# Substitutions in an antibody Fv against a DPH-type MB domain-containing protein

The target, a bacterial DPH-type MB domain-containing protein: MNIVYDSDLSDELKPSVEEVIKESITEPCSCGCDEIYVSIQDGNKIDVKCYDCGTSYFELEVEIEEEEIAT

The starting Fv, numbered sequentially along each chain: VH: EVQLVESGGGLVQPGGSLRLSCAASGFTLSDYSIHWVRQAPGKGLEWVASIIPRKRFRYYADSVKGRFTISADTSKNTAYLQMNSLRAEDTAVYYCARIQEEDGRYYILYWGQGTLVTVSS VL: DIQMTQSPSSLSASVGDRVTITCRASQSISNYLAWYQQKPGKAPKLLIYSNSNLQSGVPSRFSGSRSGTDFTLTISSLQPEDFATYYCQQGGSSIFYTFGQGTKVEIK

Co-folded model of the target and the binder:
Amino acid sequence: MNIVYDSDLSDELKPSVEEVIKESITEPCSCGCDEIYVSIQDGNKIDVKCYDCGTSYFELEVEIEEEEIAT
Amino acid sequence: EVQLVESGGGLVQPGGSLRLSCAASGFTLSDYSIHWVRQAPGKGLEWVASIIPRKRFRYYADSVKGRFTISADTSKNTAYLQMNSLRAEDTAVYYCARIQEEDGRYYILYWGQGTLVTVSS
Amino acid sequence: DIQMTQSPSSLSASVGDRVTITCRASQSISNYLAWYQQKPGKAPKLLIYSNSNLQSGVPSRFSGSRSGTDFTLTISSLQPEDFATYYCQQGGSSIFYTFGQGTKVEIK
């Protein structure tokens, strides 16, 4: 199963997202596609969906890092 | 000995808020995924929310998304469920559960005794 | 989402009877299924994990089996203390936790 990541998803999150996908999506989409598109929305919501038809498999909320630099 | 103790349940009006606590002992909270599972009176078990520290994710049931927030304070070895915009259908006993993982298999060995939340006018 | 359809919703049986409870998964979950027993006013108790592994302290009259996506809990000789509600739960994912709706077992 192939995973395509949106460019806005940080590289440090990819291993954890991939682990969850491999556990949770064991069959191709009902449309027949076996490619998965992963995007981030609102800065902390990871959407995992079928690459072809856009059907969402699930959404994860990222634990927000405590420390941020305000500028 | 592994123990989970829920607290913070009570009577609240619709639209109100409560925060549930799950105090863990006998293990380090951040080493395990913690779930909240609820059971309405006379009804079955319904999973509510998960915090997965190793993967840095939180996950919520559709029925509570946007209203409930799961969190943890490792310094107190305690997980929390912040419940906002409460509705009558949220009335249930809320259990805290530690997930046991064995070779990619997930099941619940350790449950708390539950805390009752009643949402009523 | 993986749905778990549990049947029957209730049953009544005599001490010594063989009892079977079935859960069907809406898609393949391998052997990643657990069974729980819950008595009134108590938290659920794990009986079986990974389809067929008895949890420590669970009597050997409890067993689990699988045929494809159909999972069965069997109580080989029902005892008075087995009056309870039983739930299945799929455990193949760290984020999907789906319970069956439960089966209430009543002792005559």

All structures here are modeled, and every effect on binding is a prediction rather than a measurement.

## Heavy-chain F57Y, light-chain F96I

Here heavy-chain F57Y and light-chain F96I are examined. They are predicted to diminish binding. Heavy-chain Phe57, in CDR-H2, starts in a largely hydrophobic patch formed by target Ser16, Val17, Val20, Ile46, Leu60 and Val62, while light-chain Phe96, in CDR-L3, rests against target Ser24 and Phe58. The mutant cannot be placed reliably, so either the added hydroxyl or the lost ring could be responsible.

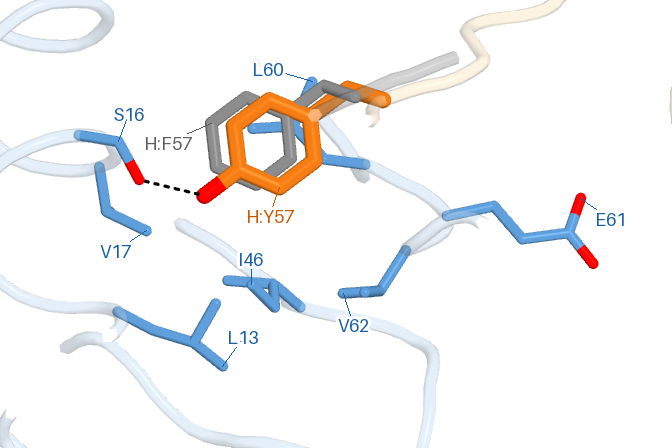
Heavy-chain F57Y near target Val17, Leu60 and Val62, with the old side chain gray, the new one orange and target residues blue. In every panel, a dashed line is a polar contact in that particular model; a bond that most other predictions lack is treated as absent in the text.

## Heavy-chain F57S and R58N

With heavy-chain F57S and R58N, the binder is expected to bind less tightly. Serine is probably too small and polar to cover the patch under Phe57. Asparagine removes a positive side chain that lies along target Glu63, although it could keep the backbone hydrogen bond to target Glu61. No dependable pose emerges to check either idea.

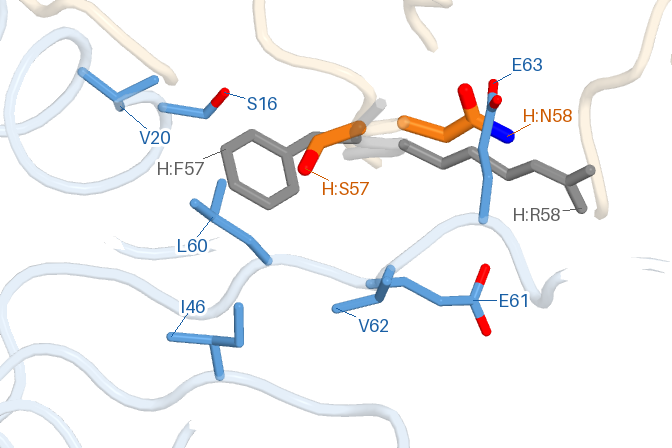
Heavy-chain F57S and R58N, laid onto the earlier pose, near target Val20, Leu60, Glu61 and Glu63.

## Heavy-chain F57W and Y106R, light-chain Q27R

With heavy-chain F57W and Y106R plus light-chain Q27R, the binder holds the target less firmly in the model. Tryptophan may be too bulky for the hydrophobic patch. Heavy-chain Tyr106 had hydrogen-bonded to target Glu23, and light-chain Gln27 had grazed target Glu27. Arginine seems a natural partner for both, but the mutant's placement is too uncertain to show any pairing.

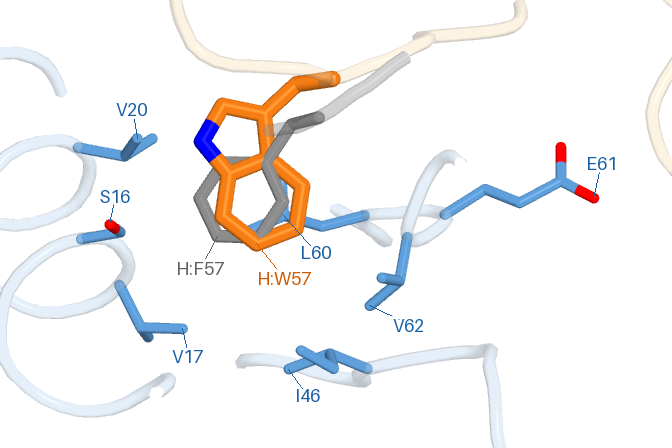
Heavy-chain F57W near target Val17, Val20, Leu60 and Val62.

## Heavy-chain R56K and R58N, light-chain I95Y

This mutant combines heavy-chain R56K and R58N with light-chain I95Y. Predicted binding weakens. Both arginines run alongside an acidic stretch of the target, where Arg56 forms a salt bridge with Glu65. Light-chain Ile95 nestles against target Val20, Phe58 and Leu60, a spot that tyrosine might crowd. The new contacts cannot be read with confidence.

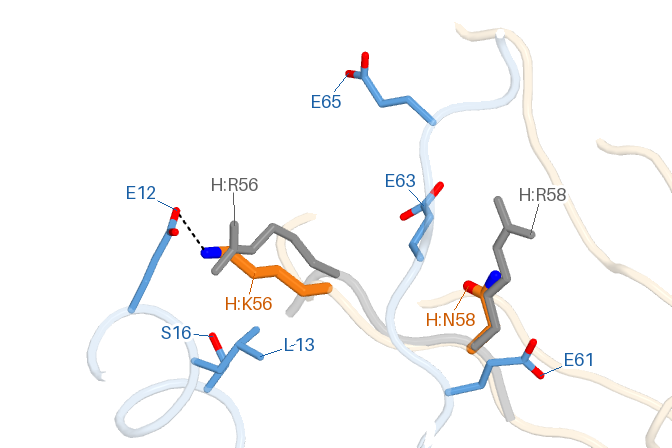
Heavy-chain R56K and R58N near target Glu61, Glu63 and Glu65.

## Heavy-chain K55L, light-chain F96W

With heavy-chain K55L and light-chain F96W, the binder is expected to bind more tightly. Leucine gives up the lysine's salt bridge to target Glu23 and its contacts with Glu19 and Val20, settling against Ser16 on the same helix. Tryptophan keeps the contacts with target Ser24 and Phe58, and heavy-chain Arg58 now leans on target Glu61. The larger ring may fill its space better, though neither substitution is tested alone. Both carry forward into the running best.

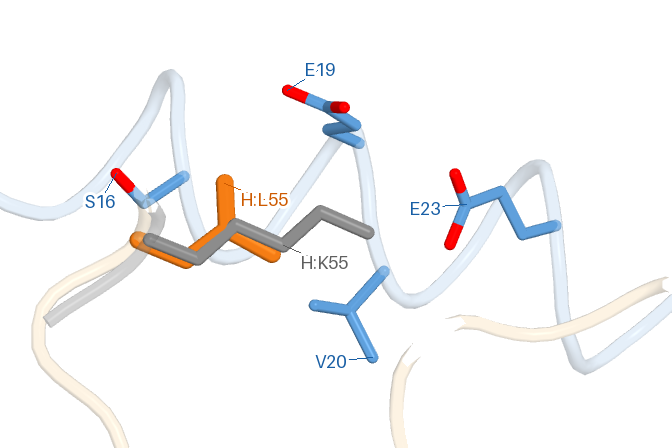
Heavy-chain K55L near target Ser16, Glu19, Val20 and Glu23.

## Light-chain S94T and I95A

With light-chain S94T and I95A, the modeled grip on the target is far looser. Ser94 had hydrogen-bonded to target Glu23, and threonine retains a hydroxyl. Alanine, however, removes most of the side chain that met target Val20, Phe58 and Leu60. That seems the likelier cost, although no trustworthy pose confirms it.

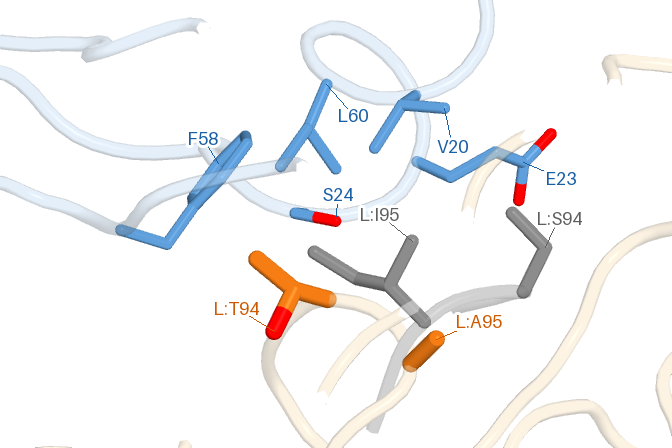
Light-chain I95A and S94T near target Val20, Glu23, Phe58 and Leu60.

## Light-chain Y32E, S93G and S94T

Here light-chain Y32E, S93G and S94T are examined. They are predicted to enhance binding. Gly93 trades the serine's hydrogen bond to target Ser24 for a backbone-to-backbone bond with Glu23, perhaps because glycine lets the loop approach more closely. Thr94 only brushes that glutamate, and position 32 makes no lasting contact before or after.

The pose shifts, bringing light-chain Gln27 against target Cys29 and Tyr57 while heavy-chain Ile51 leaves target Glu63. All three substitutions join the running best. Since S94T is tolerated here, I95A looks more suspect in the previous mutant.

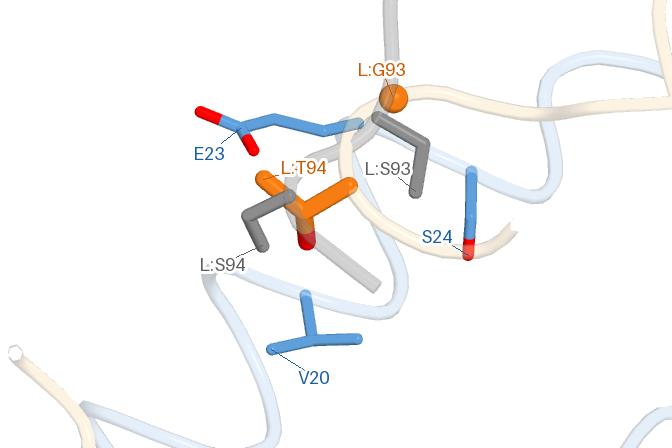
Light-chain S93G and S94T near target Val20, Glu23 and Ser24.

## Heavy-chain Y59F and R105H, light-chain Y97L

With heavy-chain Y59F and R105H plus light-chain Y97L, tighter binding is expected. Heavy-chain Tyr59 had been touching target Leu60, and phenylalanine reaches target Phe58 too, plausibly suiting this nonpolar surface. Heavy-chain position 105 stays clear of the target, and light-chain Leu97 merely skims target Phe58.

Heavy-chain Arg58 gains a salt bridge to target Glu63, although heavy-chain Asp62 moves close to the like-charged target Glu59. The three substitutions are kept as a group.

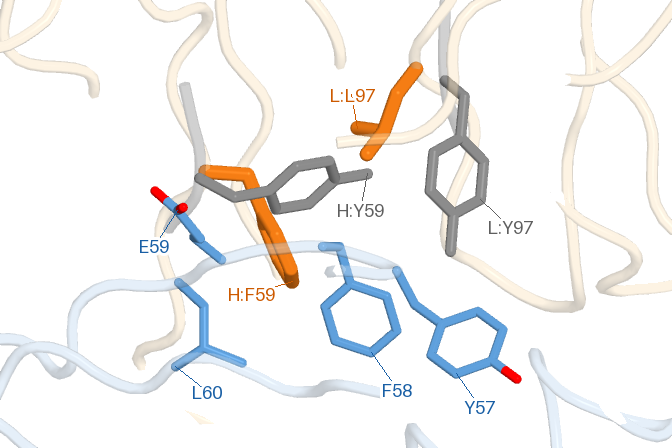
Heavy-chain Y59F and light-chain Y97L near target Tyr57, Phe58 and Leu60.

## Heavy-chain L55R and R58N

With heavy-chain L55R and R58N, the binder is predicted to hold on much less firmly. Arg55 forms salt bridges with target Glu19 and Glu23, but its neighbor Arg54 loses its own to Glu19. Asn58 keeps the backbone bond to target Glu61 and forfeits the salt bridge to Glu63. The new charge pairs apparently do not repay those losses.

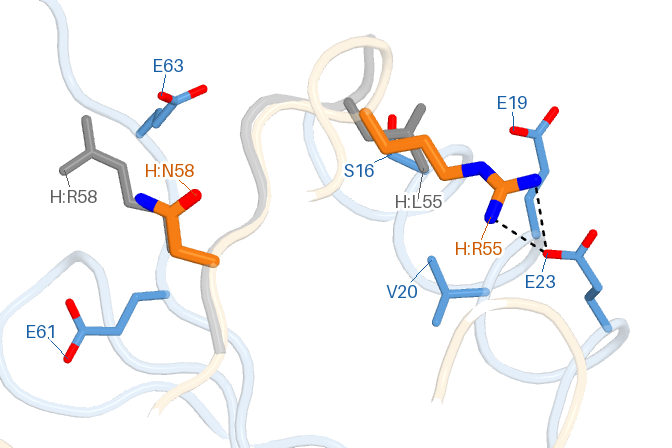
Heavy-chain R58N and L55R near target Glu19, Glu23, Glu61 and Glu63.

## Heavy-chain R54T, light-chain S30R and G93D

Next come heavy-chain R54T and light-chain S30R and G93D. Predicted binding falls sharply. Thr54 loses the salt bridge to target Glu19, and Arg30 does no more than graze target Thr26. Asp93 replaces the backbone bond to target Glu23 with a negative charge beside it, which is probably repulsive. The pose also shifts.

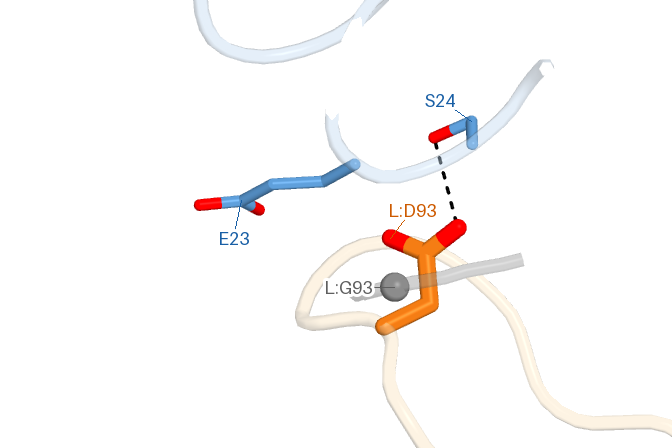
Light-chain G93D near target Glu23 and Ser24.

## Heavy-chain F59A, light-chain S30G and G93K

With heavy-chain F59A and light-chain S30G and G93K, the binder is expected to bind far less tightly. Ala59 no longer reaches target Phe58 or Leu60, while position 30 remains marginal. Lys93 lies against target Glu23 with neither a salt bridge nor the glycine's backbone bond, suggesting that backbone fit matters more than charge there.

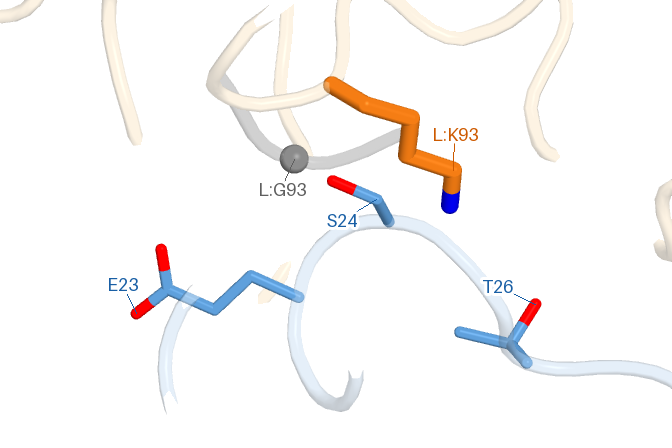
Light-chain G93K near target Glu23, Ser24 and Thr26.

## Heavy-chain L55P and R56M, light-chain G92S

With heavy-chain L55P and R56M plus light-chain G92S, the modeled hold is much weaker. Pro55 touches target Ser16, while Met56 abandons the backbone bond to target Glu63 and meets Glu67 instead. Proline may distort this part of CDR-H2. Ser92 adds hydrogen bonds to target Glu23 and Ser24, but light-chain Ile2 and Gln27 lose target Tyr57 and Cys29, respectively.

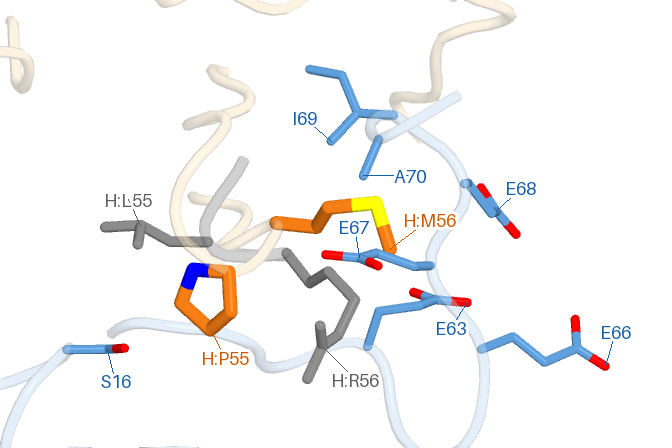
Heavy-chain R56M and L55P near target Ser16, Glu63 and Glu67.

## Heavy-chain R54Y and L55F, light-chain S28W

Here heavy-chain R54Y and L55F are examined with light-chain S28W. Binding is predicted to be greatly diminished. Tyr54 drops the salt bridge to target Glu19, and Phe55 leaves the target helix for Glu63 as the pose moves. In CDR-L1, Trp28 still hydrogen-bonds to target Glu27 but loses the serine's bonds to Pro28 and Ser30. A small polar residue probably fits that loop better.

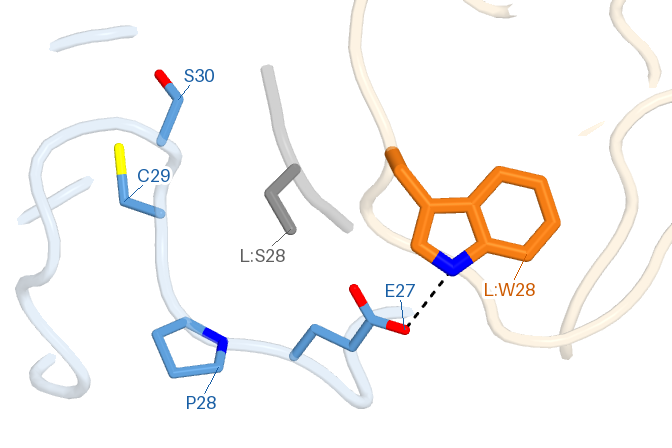
Light-chain S28W near target Glu27, Pro28, Cys29 and Ser30.

## Heavy-chain F57L, light-chain S28T and S30G

With heavy-chain F57L and light-chain S28T and S30G, much looser binding is expected. Leu57 retains target Ser16 and Val62 but misses Val17, Val20 and Leu60, so being hydrophobic seems insufficient. Thr28 keeps much of the serine's hydrogen bonding and touches target Cys29, but loses the bond to the Pro28 backbone. Gly30 stays peripheral.

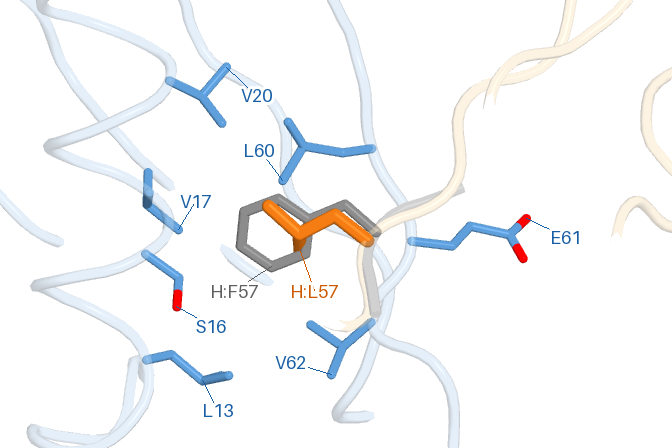
Heavy-chain F57L near target Ser16, Val17, Val20, Leu60 and Val62.

## Heavy-chain F57I and Y106L, light-chain G92L

With heavy-chain F57I and Y106L plus light-chain G92L, the binder holds the target far less firmly in the model. Ile57 also covers only part of the patch, reaching target Ser16 and Leu60. Leu106 lacks the hydroxyl to bond with target Glu23. Leu92 gains contact with target Ser24 as light-chain Ile95 loses it, which may reflect crowding.

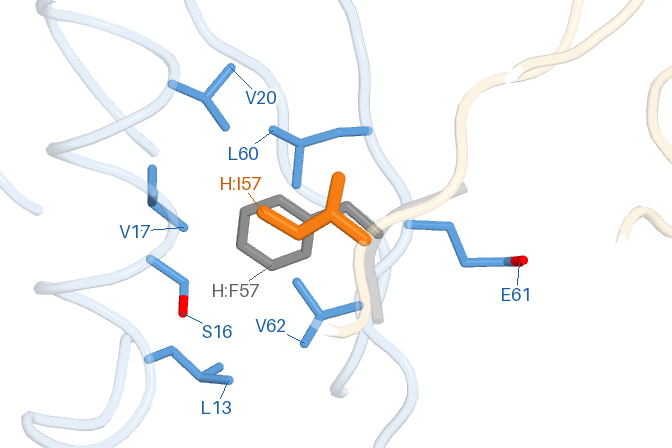
Heavy-chain F57I near target Ser16, Val20, Leu60 and Val62.

## Heavy-chain L55K and H105R, light-chain G92A

Heavy-chain L55K and H105R restore starting residues, alongside light-chain G92A. Predicted binding drops steeply. Lys55 pairs with target Glu19 while heavy-chain Arg54 loses that partner, as happened with arginine at 55, so the neighboring charges may compete. Arg105 makes no lasting contact. Ala92 meets target Ser24, and light-chain Ile2 leaves target Tyr57. These modest changes do not fully explain so large a loss.

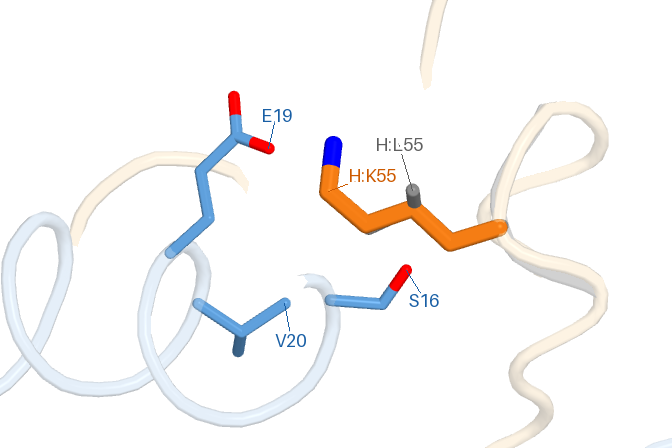
Heavy-chain L55K near target Ser16, Glu19 and Val20.

## Heavy-chain F59Y, light-chain I95A and W96P

With heavy-chain F59Y and light-chain I95A and W96P, the binder is expected to bind much less tightly. Tyr59 preserves the contacts with target Phe58 and Leu60, but Ala95 loses target Val20 and Phe58. Pro96 touches Phe58, which the tryptophan no longer does steadily in the running best. Lost hydrophobic contact at 95 is a plausible cause, and proline may also reshape the loop.

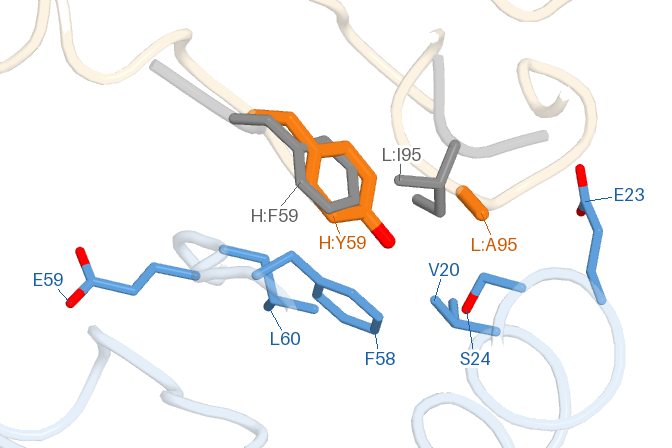
Heavy-chain F59Y and light-chain I95A near target Val20, Phe58 and Leu60.

## Heavy-chain L55W and F57Y, light-chain G93S

With heavy-chain L55W and F57Y plus light-chain G93S, the predicted hold is far weaker. Trp55 lies against target Ser16 and Glu19. Tyr57 adds a hydrogen bond to Ser16 but loses target Val17. Ser93 returns to target Ser24 and gives up the backbone bond to Glu23, a loss shared by every replacement for this glycine.

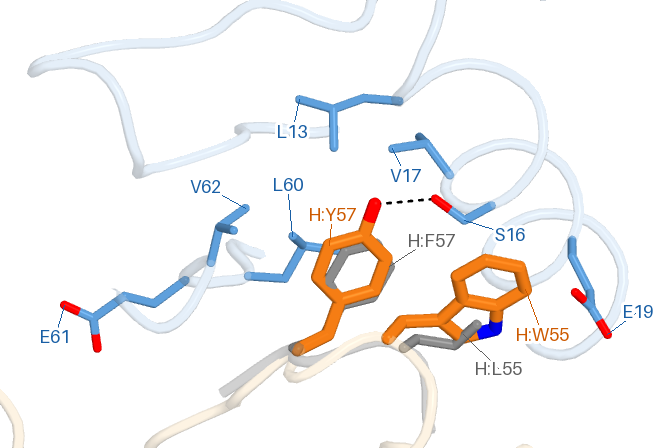
Heavy-chain F57Y and L55W near target Ser16, Val17, Glu19 and Leu60.

## What this target wants from a binder

The best design carries heavy-chain K55L, Y59F and R105H with light-chain Y32E, S93G, S94T, F96W and Y97L. Its modeled interface is confident, and it is predicted to bind far better than the start.

Its sequence: VH: EVQLVESGGGLVQPGGSLRLSCAASGFTLSDYSIHWVRQAPGKGLEWVASIIPRLRFRFYADSVKGRFTISADTSKNTAYLQMNSLRAEDTAVYYCARIQEEDGHYYILYWGQGTLVTVSS VL: DIQMTQSPSSLSASVGDRVTITCRASQSISNELAWYQQKPGKAPKLLIYSNSNLQSGVPSRFSGSRSGTDFTLTISSLQPEDFATYYCQQGGGTIWLTFGQGTKVEIK

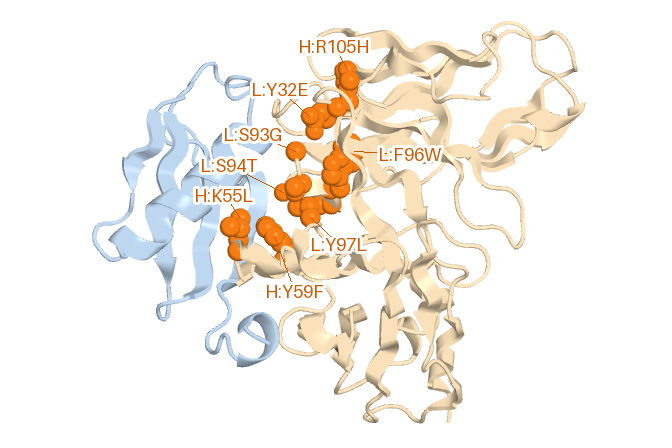
The final complex, with the target pale blue, the binder pale orange and side chains that differ from the start as orange spheres.

Because substitutions always came in groups, lessons about single positions are inferences. The predictions favor a hydrophobic center: heavy-chain Phe57 against target Val17, Val20, Leu60 and Val62, heavy-chain Phe59 against target Phe58 and Leu60, and light-chain Ile95 against target Val20 and Phe58. Every mutant replacing Phe57 or Ile95 fares worse.

Around that center, they favor heavy-chain Arg54 facing target Glu19, heavy-chain Arg56 and Arg58 making backbone bonds to target Glu63 and Glu61, and heavy-chain Tyr106 bonding to target Glu23. Heavy-chain position 55 does best with leucine, even beside an acidic helix.

In the light chain, they favor glycine at 92 and 93, with the backbone of 93 meeting target Glu23. Gln27, Ser28 and Ile29 form a further anchor along the target loop from Ile25 to Ser30.

The predictions argue against shrinking the hydrophobic anchors, adding a positive charge next to heavy-chain Arg54, or giving those light-chain glycines side chains, even when the change brings a new salt bridge or hydrogen bond.